# Designing a minibinder for the recombinase XerC

The starting design is a three-helix minibinder of 69 residues, modelled against the tyrosine recombinase XerC from Peptoniphilus.

Target sequence: MSWRKIGKNKYKMEVERQVDGERKRKSVTYNTNLKGRDLNRFMQARENEIYDRLGEPEETVDYSEITYRQFVDVFLSHIDVEARTVHFYKDFLMGRTMERFGDKKIKDIKKVHIVDYMKHLKKVISKKTGEPLSPKTIKHYRDCLRALFNYAEDLKIISETPVHNIKINPVPNQVQGRYYEPDQLDKVMEALQDKGDFKYYVFFVLQLYTGCRPSEIYGLMWDKIDFDRSMITIDQALVLSRESVGYVLKPTKTCDTRTKPLPGSLLQLLERLKSESLGVTNYVFTNSKGNHLVQDAFRKYLKKFCSKHDLPYIPPYGIRHTTGTILAAKGIPVANVAKQLGHASTQTTSKYIHATRSVDEEAENILAEIAKPKLKLVK

Starting binder: SIHLFLFMFLEVAAANALESGDIKELRAVARIKRKDRDIYKRRLDERNWRSYERLFRMVRELYEEKRRQ

Backbone model:
């Protein structure tokens, strides 16, 4: 056995290999809370890696001119972490970070370049979610870059890390027109209704009412809309998979799942949208073939539509913020609406909304009976 | 139109006020509706206008009932 426990969650690995008549050996210490078969599998994989490396010819690597791209490979090969943590580093050190820094020498990346990159990240809209990057996500970029450059400093590639003392403040800057003003909203809604694609008009209105993220609306299915009770349940989002090709439905956290009454005006739009549906899938919002939309579909449509008709364009995340601002400015009783947003509405509330949409006299009778005060309760 | 947007929230606010019977909630809804009634009549389609009229009539009636108590 090439490894042994030397303390709590601490293990020492020693590997030997005969190479051209010489005995070569390497000793490594690991910290892990893995146990049983998982621990054995982990240690066997590490032993195999060390053994293979010992058989490779010794090489000199000129780190003085190493690029970011090359150094990320070095860093990822040397970090003593679980496979899941390696994926975490890859998510933040590759992709857009690699596009920005990949061909630059590590020694040439200065604090100003890191600060500018952090500012750039505040403007980025995730293609997977259609949302701006969260402050937590931006902190992950900084933390991964800090780990990378701390390692470069440890190897003496640089004398001082450029990621030192970089703060991530939740301060909005450079995003203009984050909310629709009442006049702007009126123009955009009227144009969408008159000249727009009907499904994207309904998408826009639904986002205004629910305040949901675009990903939650992309993931909305017809079985989550109760037309008889005038209710909608928001409990899943459609996002690009990190681990497979295409999209996955990701459940919302239980505390974020909401069942809300549907106002009759919105129910009317959804009834029409369903009547025009191809029925190929259960998604509410679909492409021309009846399949789910891609993450950017609404944003691209709205941007093109607003440009074509000389209308104010606000990215979809601004739509979800418009609602509170306009309701307050128009004196709508936000407290009553906040009950609906914070908790599932009662069945009675939804029944009021549903009953007012009937065209017969029975709806009037139902509303009168539901709203009738009980005189014996008044003392 | 923006009046469709506002009406969506007014529908919910009115229904919530009717359910609770809270005089402050009823007053808040009744006051807003009265200011803009003619605009909503013009800007909403007939089905939405009939729904508006039904809900807000009930809000006004219940508010006046509670006010007298």
């Amino acid at each position: 056995m090439s490894w042994r426990k030397i303390g709590k969650n601490k293990y020492k690995m020693e590997v030997e290999r005969q190479v051209d008549g010489e005995r070569k050996r390497k000793s490594v210490t690991y910290n892990t809370n893995l146990k049983g078969r998982d621990l054995n599998r982990f240690m066997q994989a590490r032993e195999n890696e060390i053994y293979d490396r010992l058989g490779e010819p010794e090489e000199t690597v000129d780190y003085s001119e190493i690029t970011y791209r090359q150094f990320v490979d070095v860093f990822l090969s040397h970090i003593d972490v679980e496979a899941r943590t390696v994926h975490f580093y890859k998510d933040f050190l590759m992709g857009r970070t690699m596009e920005r820094f990949g061909d630059k020498k590590i020694k040439d990346i200065k604090k100003v370049h890191i600060v500018d990159y952090m500012k750039h990240l505040k403007k980025v809209i995730s293609k997977k979610t259609g949302e701006p990057l969260s402050p937590k996500t931006i902190k992950h970029y900084r933390d991964c870059l800090r780990a990378l450059f701390n390692y470069a400093e440890d190897l003496k590639i640089i004398s001082e890390t450029p990621v030192h003392n970089i703060k991530i403040n939740p301060v909005p800057n450079q995003v203009q027109g984050r909310y629709y003003e009442p006049d702007q909203l009126d123009k955009v809604m009227e144009a969408l209704q008159d000249k727009g694609d009907f499904k994207y008009y309904v998408f826009f209105v639904l986002q205004l009412y629910t305040g949901c993220r675009p990903s939650e609306i992309y993931g909305l299915m017809w079985d989550k809309i109760d037309f008889d009770r005038s209710m909608i349940t928001i409990d899943q989002a459609l996002v690009l998979s990190r681990e497979s090709v295409g999209y996955v439905l990701k459940p919302t956290k239980t505390c974020d799942t909401r069942t809300k009454p549907l106002p009759g005006s919105l129910l009317q739009l959804l009834e029409r949208l369903k009547s025009e549906s191809l029925g190929v899938t259960n998604y509410v919002f679909t492409n021309s073939k009846g399949n789910h939309l891609v993450q950017d579909a609404f944003r691209k449509y709205l941007k093109k539509f607003c440009s074509k008709h000389d209308l104010p364009y606000i990215p979809p995340y601004g739509i979800r913020h418009t609602t509170g601002t306009i309701l307050a400015a128009k004196g709508i009783p936000v407290a009553n609406v906040a009950k609906q947003l914070g908790h599932a509405s009662t069945q009675t509330t939804s029944k009021y909304i549903h009953a007012t949409r009937s065209v017969d006299e029975e709806a009037e009778n139902i509303l009168a009976e539901i709203a009738k005060p009980k005189l014996k309760l008044v003392k | 139109s923006i009046h469709l947007f506002l009406f969506m929230f007014l529908e919910v606010a009115a229904a919530n006020a009717l359910e609770s019977g809270d005089i402050k909630e009823l007053r808040a809804v009744a006051r807003i509706k009265r200011k803009d009634r003619d605009i909503y009549k013009r800007r909403l389609d007939e089905r939405n206008w009939r729904s508006y009229e039904r809900l807000f009539r009930m809000v006004r009636e219940l508010y006046e009932e509670k006010r007298r108590q």

Helix 1 supplies most of the interface, laying Phe5, Met8, Phe9 and Val12 along a largely nonpolar surface that includes target Met189, Leu208, Tyr209 and Pro263. Helix 2 adds salt bridges, and helix 3 runs past target Thr356 and Arg357. All structures and binding effects here come from computation rather than measurement.

Each mutant is compared with its parent, the best design so far.

## 1. Ser1 to Met, Phe5 to Trp, Ala13 to Gln and Glu65 to Arg

Binder Phe5 sits in a hydrophobic pocket that includes target Leu185, Met189, Leu208 and Leu327. Ser1 touches target Glu190, Ala13 meets target Asn336, and Glu65 grazes target Pro373. The binder with these mutations is predicted to bind far less avidly than the parent.

The binder shifts, Trp5 loses target Thr323 and Leu327, and binder Ile2 leaves target Pro182 and Asp186. Tryptophan may be too bulky, but its effect cannot be separated from the others.

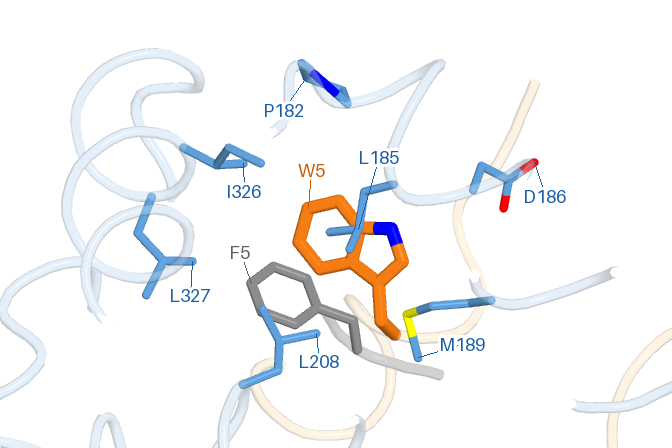
Phe5 to Trp near target Leu185, Met189 and Leu208, with the old side chain gray, the new one orange and target residues blue. Here and below, any dashes link polar atoms that lie close in one sampled model; the discussion ignores those that don't recur across predictions.

## 2. Glu11 to Gln

Glu11, in helix 1, hydrogen-bonds to the backbone of target Gly264 and Ser265 and to the serine's side chain. With glutamine, the binder is expected to bind far less avidly.

No reliable bound arrangement emerges. Because the size hardly changes, the likely cause is loss of the carboxylate, a charged group well suited to accepting hydrogen bonds at the start of a target helix.

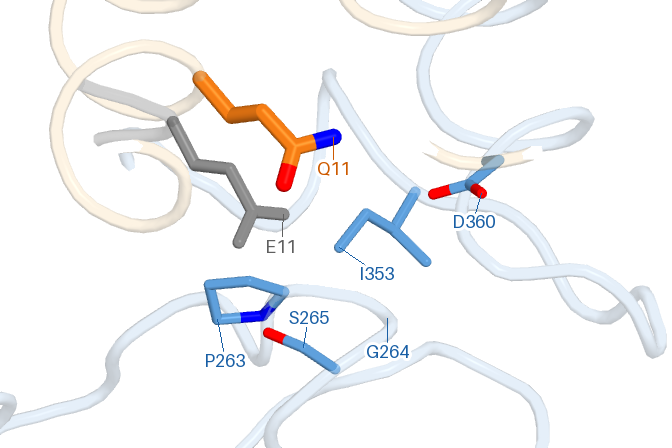
Glu11 to Gln beside target Pro263, Gly264 and Ser265.

## 3. Asn16 to His

Asn16, further along helix 1, hydrogen-bonds to target Thr349 and the backbone of target Asn336. If it becomes histidine, the binder is predicted to bind more strongly.

His16 instead rests against target Gln340 and hydrogen-bonds to it, while binder Glu11 gains a salt bridge to target Arg357. The ring probably helps by combining a flat surface with polar atoms. This mutant becomes the parent.

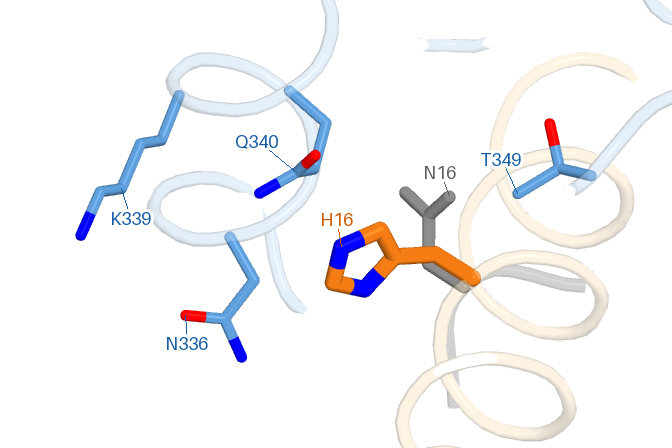
Asn16 to His among target Asn336, Gln340 and Thr349.

## 4. Glu19 to Ala

Near the end of helix 1, Glu19 touches target Thr348 and forms a salt bridge with target Lys374. For the alanine mutant, the predicted association is on par with the parent's.

Ala19 contacts target Thr348 and Tyr352. The salt bridge may be worth little, or new packing may offset its loss. The parent stays.

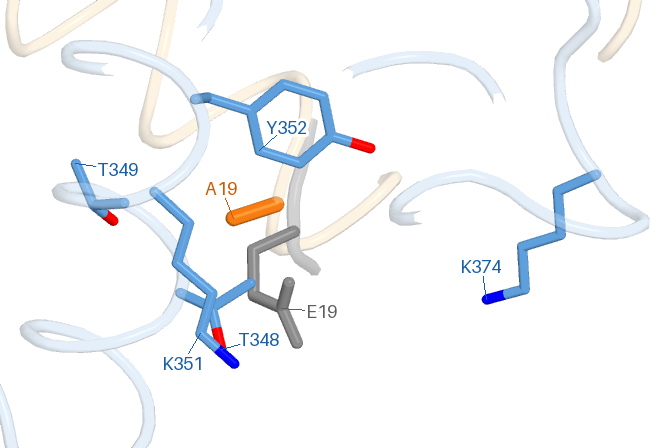
Glu19 to Ala with target Thr348, Tyr352 and Lys374.

## 5. Phe5 to Val

The binder's Phe5 ring reaches target Leu185, Met189, Leu208, Thr323, Ile326 and Leu327. The modelled interaction of the valine mutant keeps about the strength of the parent's.

Val5 retains only target Met189 and Leu208, which suggests that the ring's wider reach is dispensable. The mutation is not carried forward.

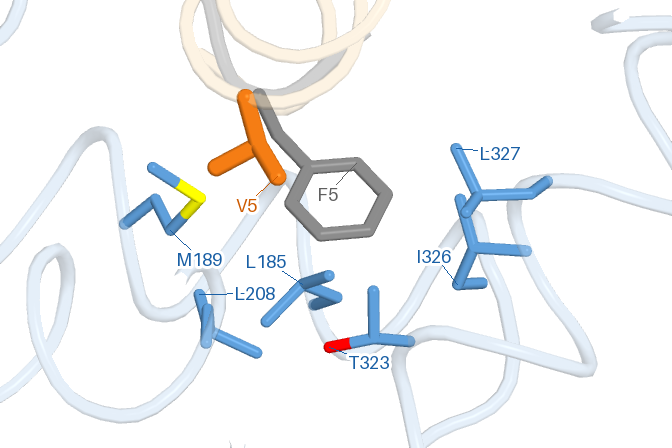
Phe5 to Val near target Met189, Leu208 and Ile326.

## 6. Ala15 to Leu

Ala15, in helix 1, lies against target Thr349. Leucine here is expected to leave binding much as it is.

Leu15 also reaches target Tyr352 and Ile353, but the extra contact apparently brings no net benefit, and alanine stays.

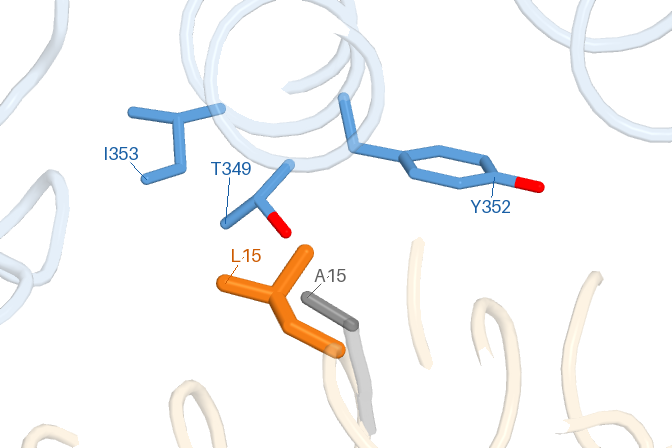
Ala15 to Leu beside target Thr349, Tyr352 and Ile353.

## 7. Ile2 to Val, Met8 to Lys, Arg43 to Lys and Ser51 to Thr

Binder Ile2 touches target Pro182 and Asp186, and Met8 nestles among target Val205, Tyr209, Pro263 and Leu266. Arg43 pairs with target Asp186 and Glu190, while Ser51 hydrogen-bonds to target Thr356. This mutant is predicted to bind far less avidly than the parent.

It cannot be placed on the target with confidence. A lysine charge in the nonpolar site of Met8 is the likeliest culprit, although the more conservative mutations could contribute.

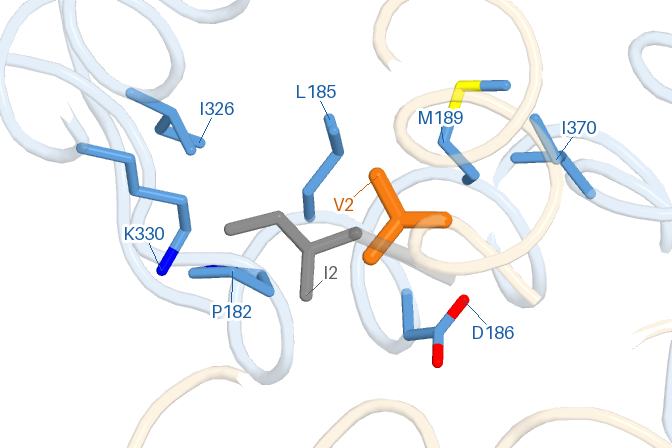
Ile2 to Val near target Pro182, Leu185 and Asp186.

## 8. Ala13 to Leu, Ala28 to Met, Lys33 to Met and Ser51 to Ala

Binder Ala13 and Ala28, on helices 1 and 2, only brush the patch around target Pro333. Lys33 has no lasting target contact, and Ser51 hydrogen-bonds to target Thr356. With these mutations, the binder is predicted to bind more avidly.

Leu13 now covers target Pro333, Asn336 and Val337, and Met28 joins it at the first two. Ala51 stays against target Thr356 and Arg357 without the hydrogen bond, and Met33 remains off the interface. Fuller packing around the proline plausibly explains the gain, though no mutation is tested alone. All four enter the parent.

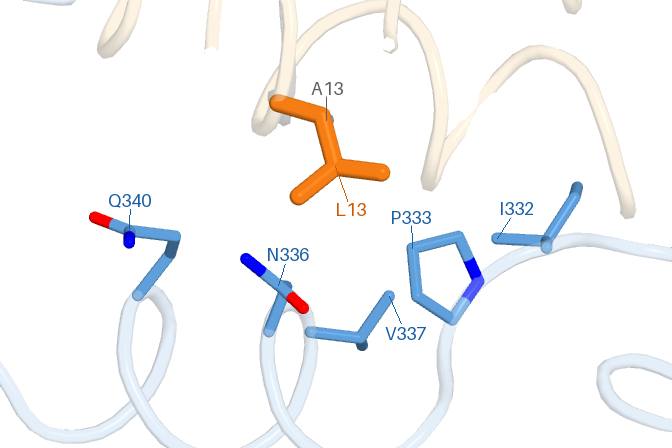
Ala13 to Leu with target Pro333, Asn336 and Val337.

## 9. Lys66 to Arg

Lys66, late in helix 3, makes no persistent contact with the target. If it becomes arginine, the binder is predicted to bind about as strongly.

Arg66 keeps the charge and likewise finds no partner, so the parent stands.

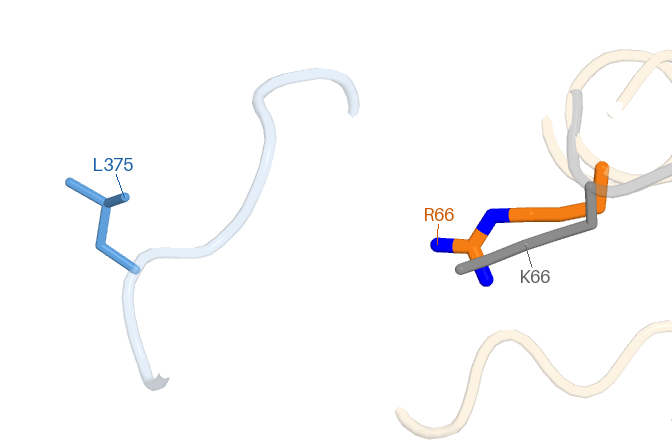
Lys66 to Arg, shown with target Leu375.

## 10. Val12 to Phe

Val12, midway along helix 1, fits against target Tyr209, Pro261 and Pro263. For the phenylalanine mutant, the computed association is disfavored relative to the parent.

The ring adds target Leu262 and Leu341, but binder Glu11 loses its packing against target Gly264. The extra bulk may disturb this sensitive neighbor.

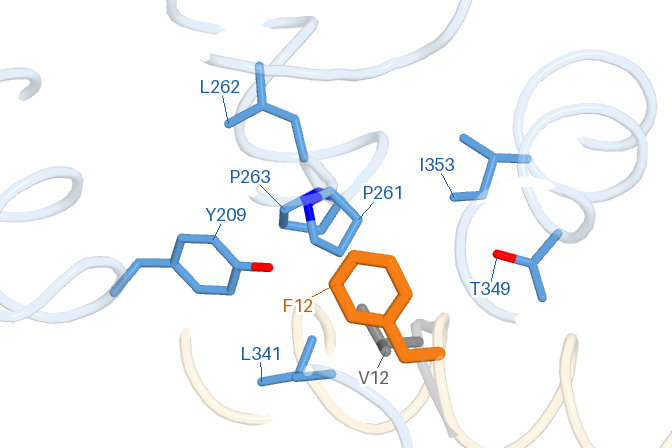
Val12 to Phe among target Tyr209, Pro261, Pro263 and Leu341.

## 11. Asn48 to Leu

Asn48, in helix 3, touches target Ser265 and hydrogen-bonds to target Arg357. The mutant's modelled interaction loses strength against the parent's.

Leu48 still touches the serine but cannot hydrogen-bond to the arginine, and binder Glu11 loses its hydrogen bonds to target Ser265. Asparagine appears to support a shared polar network.

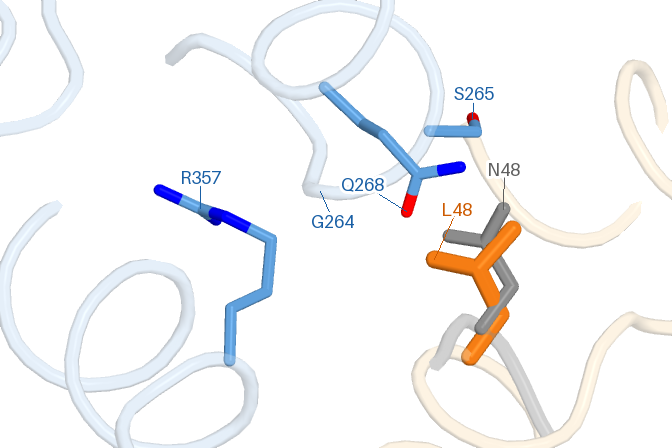
Asn48 to Leu beside target Ser265 and Arg357.

## 12. Leu6 to Ile, Phe9 to Thr, Arg43 to Tyr and Arg54 to Leu

Binder Leu6 meets target Lys330 and Ile332, and Phe9 lies among target Tyr209, Thr323, Leu327 and Val337. Arg43 forms salt bridges with target Asp186 and Glu190, and Arg54 with target Glu364. Together, the mutations are expected to weaken binding.

Ile6 contacts target Ile326 and Lys330, Thr9 keeps only target Leu327, and those salt bridges vanish. Lost packing, lost charge pairing or both could be responsible.

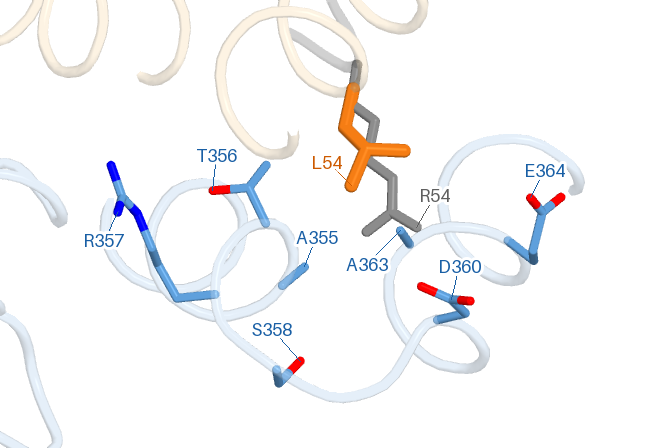
Arg54 to Leu near target Thr356, Ala363 and Glu364.

## 13. Phe5 to His, Leu10 to Phe, Glu25 to Gln and Leu55 to Arg

Binder Phe5 occupies its hydrophobic pocket, Leu10 touches target Ile332, Glu25 skims target Gln340, and Leu55 rests on target Thr356. The binder with these mutations is predicted to bind far less avidly than the parent.

It settles in a different position, where His5 keeps only target Met189 and the other new residues make no stable contact. A polar ring in the pocket may be costly, but this mutant does not isolate it.

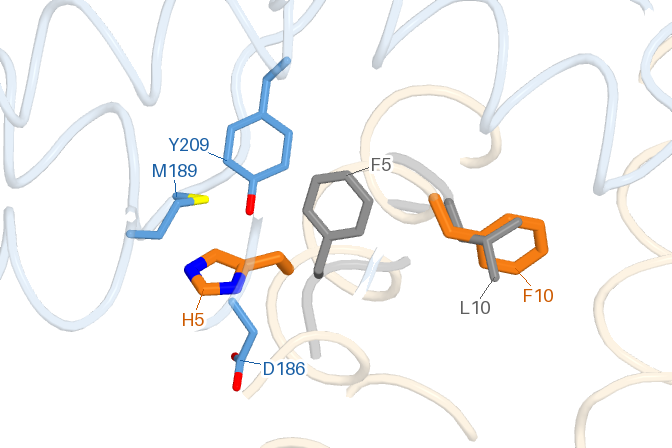
Phe5 to His and Leu10 to Phe near target Asp186, Met189 and Tyr209, with the old binder overlaid on the new pose.

## 14. Lys66 to Leu

Binder Lys66 still lies outside the interface. With leucine there, the binder is expected to bind much as before.

Leu66 does not engage the target either, which probably explains why neither keeping nor removing the charge matters. Lysine stays.

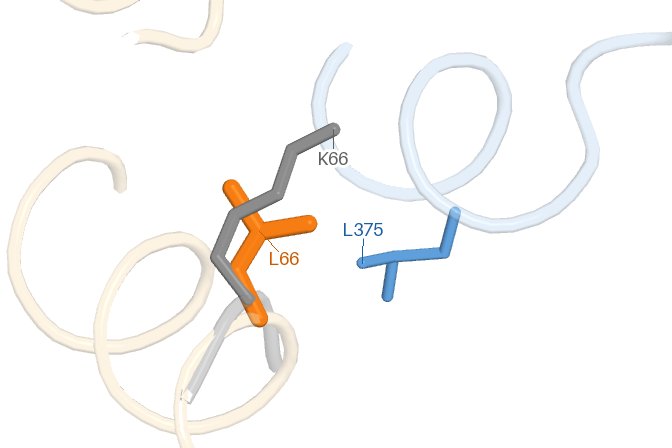
Lys66 to Leu, shown with target Leu375.

## 15. Phe5 to Leu

In this parent, Phe5 contacts target Leu185, Met189, Leu208, Thr323 and Ile326. If it becomes leucine, the binder is predicted to bind more strongly.

Leu5 keeps target Met189 and Leu208. Elsewhere, binder Phe7 and Met8 reach target Ser265, and binder Arg47 pairs with target Glu271. Leucine may let the helix settle better. However, valine touches the same residues without a gain in an earlier parent, so the local contacts do not fully explain the result. Leu5 is carried forward.

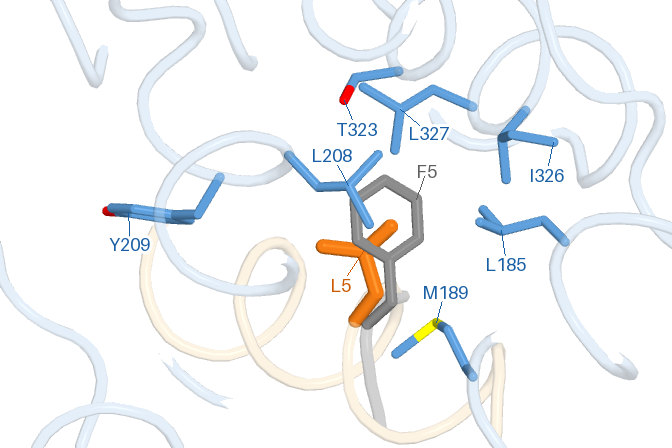
Phe5 to Leu near target Leu185, Met189 and Leu208.

## 16. Glu19 to Ala

Binder Glu19 now touches target Thr348, pairs with target Lys351 and hydrogen-bonds to target Tyr352. For the alanine mutant, the predicted association is again on par with the parent's.

Ala19 retains only target Thr348, suggesting that these polar contacts add little overall. Glutamate stays.

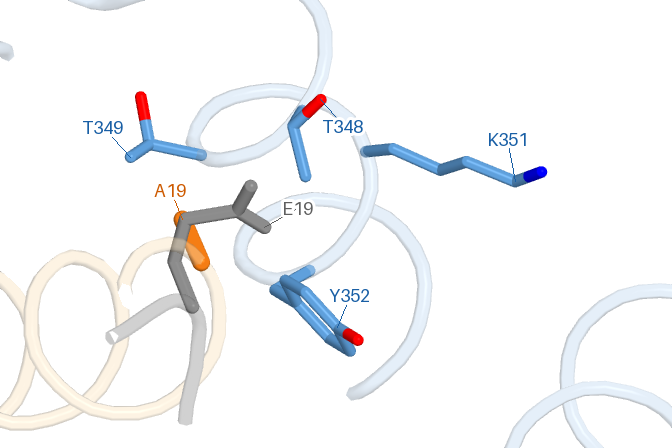
Glu19 to Ala with target Thr348, Lys351 and Tyr352.

## What the target wants from a binder

The best design is mutant 15, predicted to bind far more strongly than the start. It carries Phe5 to Leu, Ala13 to Leu, Asn16 to His, Ala28 to Met, Lys33 to Met and Ser51 to Ala.

Final binder: SIHLLLFMFLEVLAAHALESGDIKELRMVARIMRKDRDIYKRRLDERNWRAYERLFRMVRELYEEKRRQ

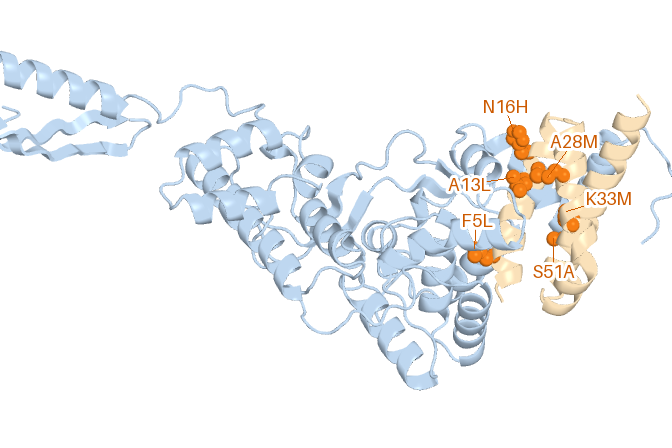
The final complex, with the target pale blue, the binder pale orange and side chains that differ from the start as orange spheres.

The predictions favor a hydrophobic face on helix 1 with well-matched side-chain sizes: leucine at position 5 and valine at 12, each preferred to phenylalanine. Met8 and Phe9 appear worth keeping, and larger nonpolar residues at 13 and 28 seem to suit the patch around target Pro333, though that evidence comes from combined mutations.

They also favor specific polar partners: binder Glu11 at target Gly264 and Ser265, binder Asn48 at target Arg357, and binder His16 at target Gln340. The substitutions tried at binder positions 15, 19 and 66 make little predicted difference.

The clearest things to avoid are neutralizing position 11, crowding 12 and making 48 nonpolar. Less certainly, the predictions argue against a charge at 8, tryptophan or histidine at 5, a small polar residue at 9, and removing the arginines at 43 and 54.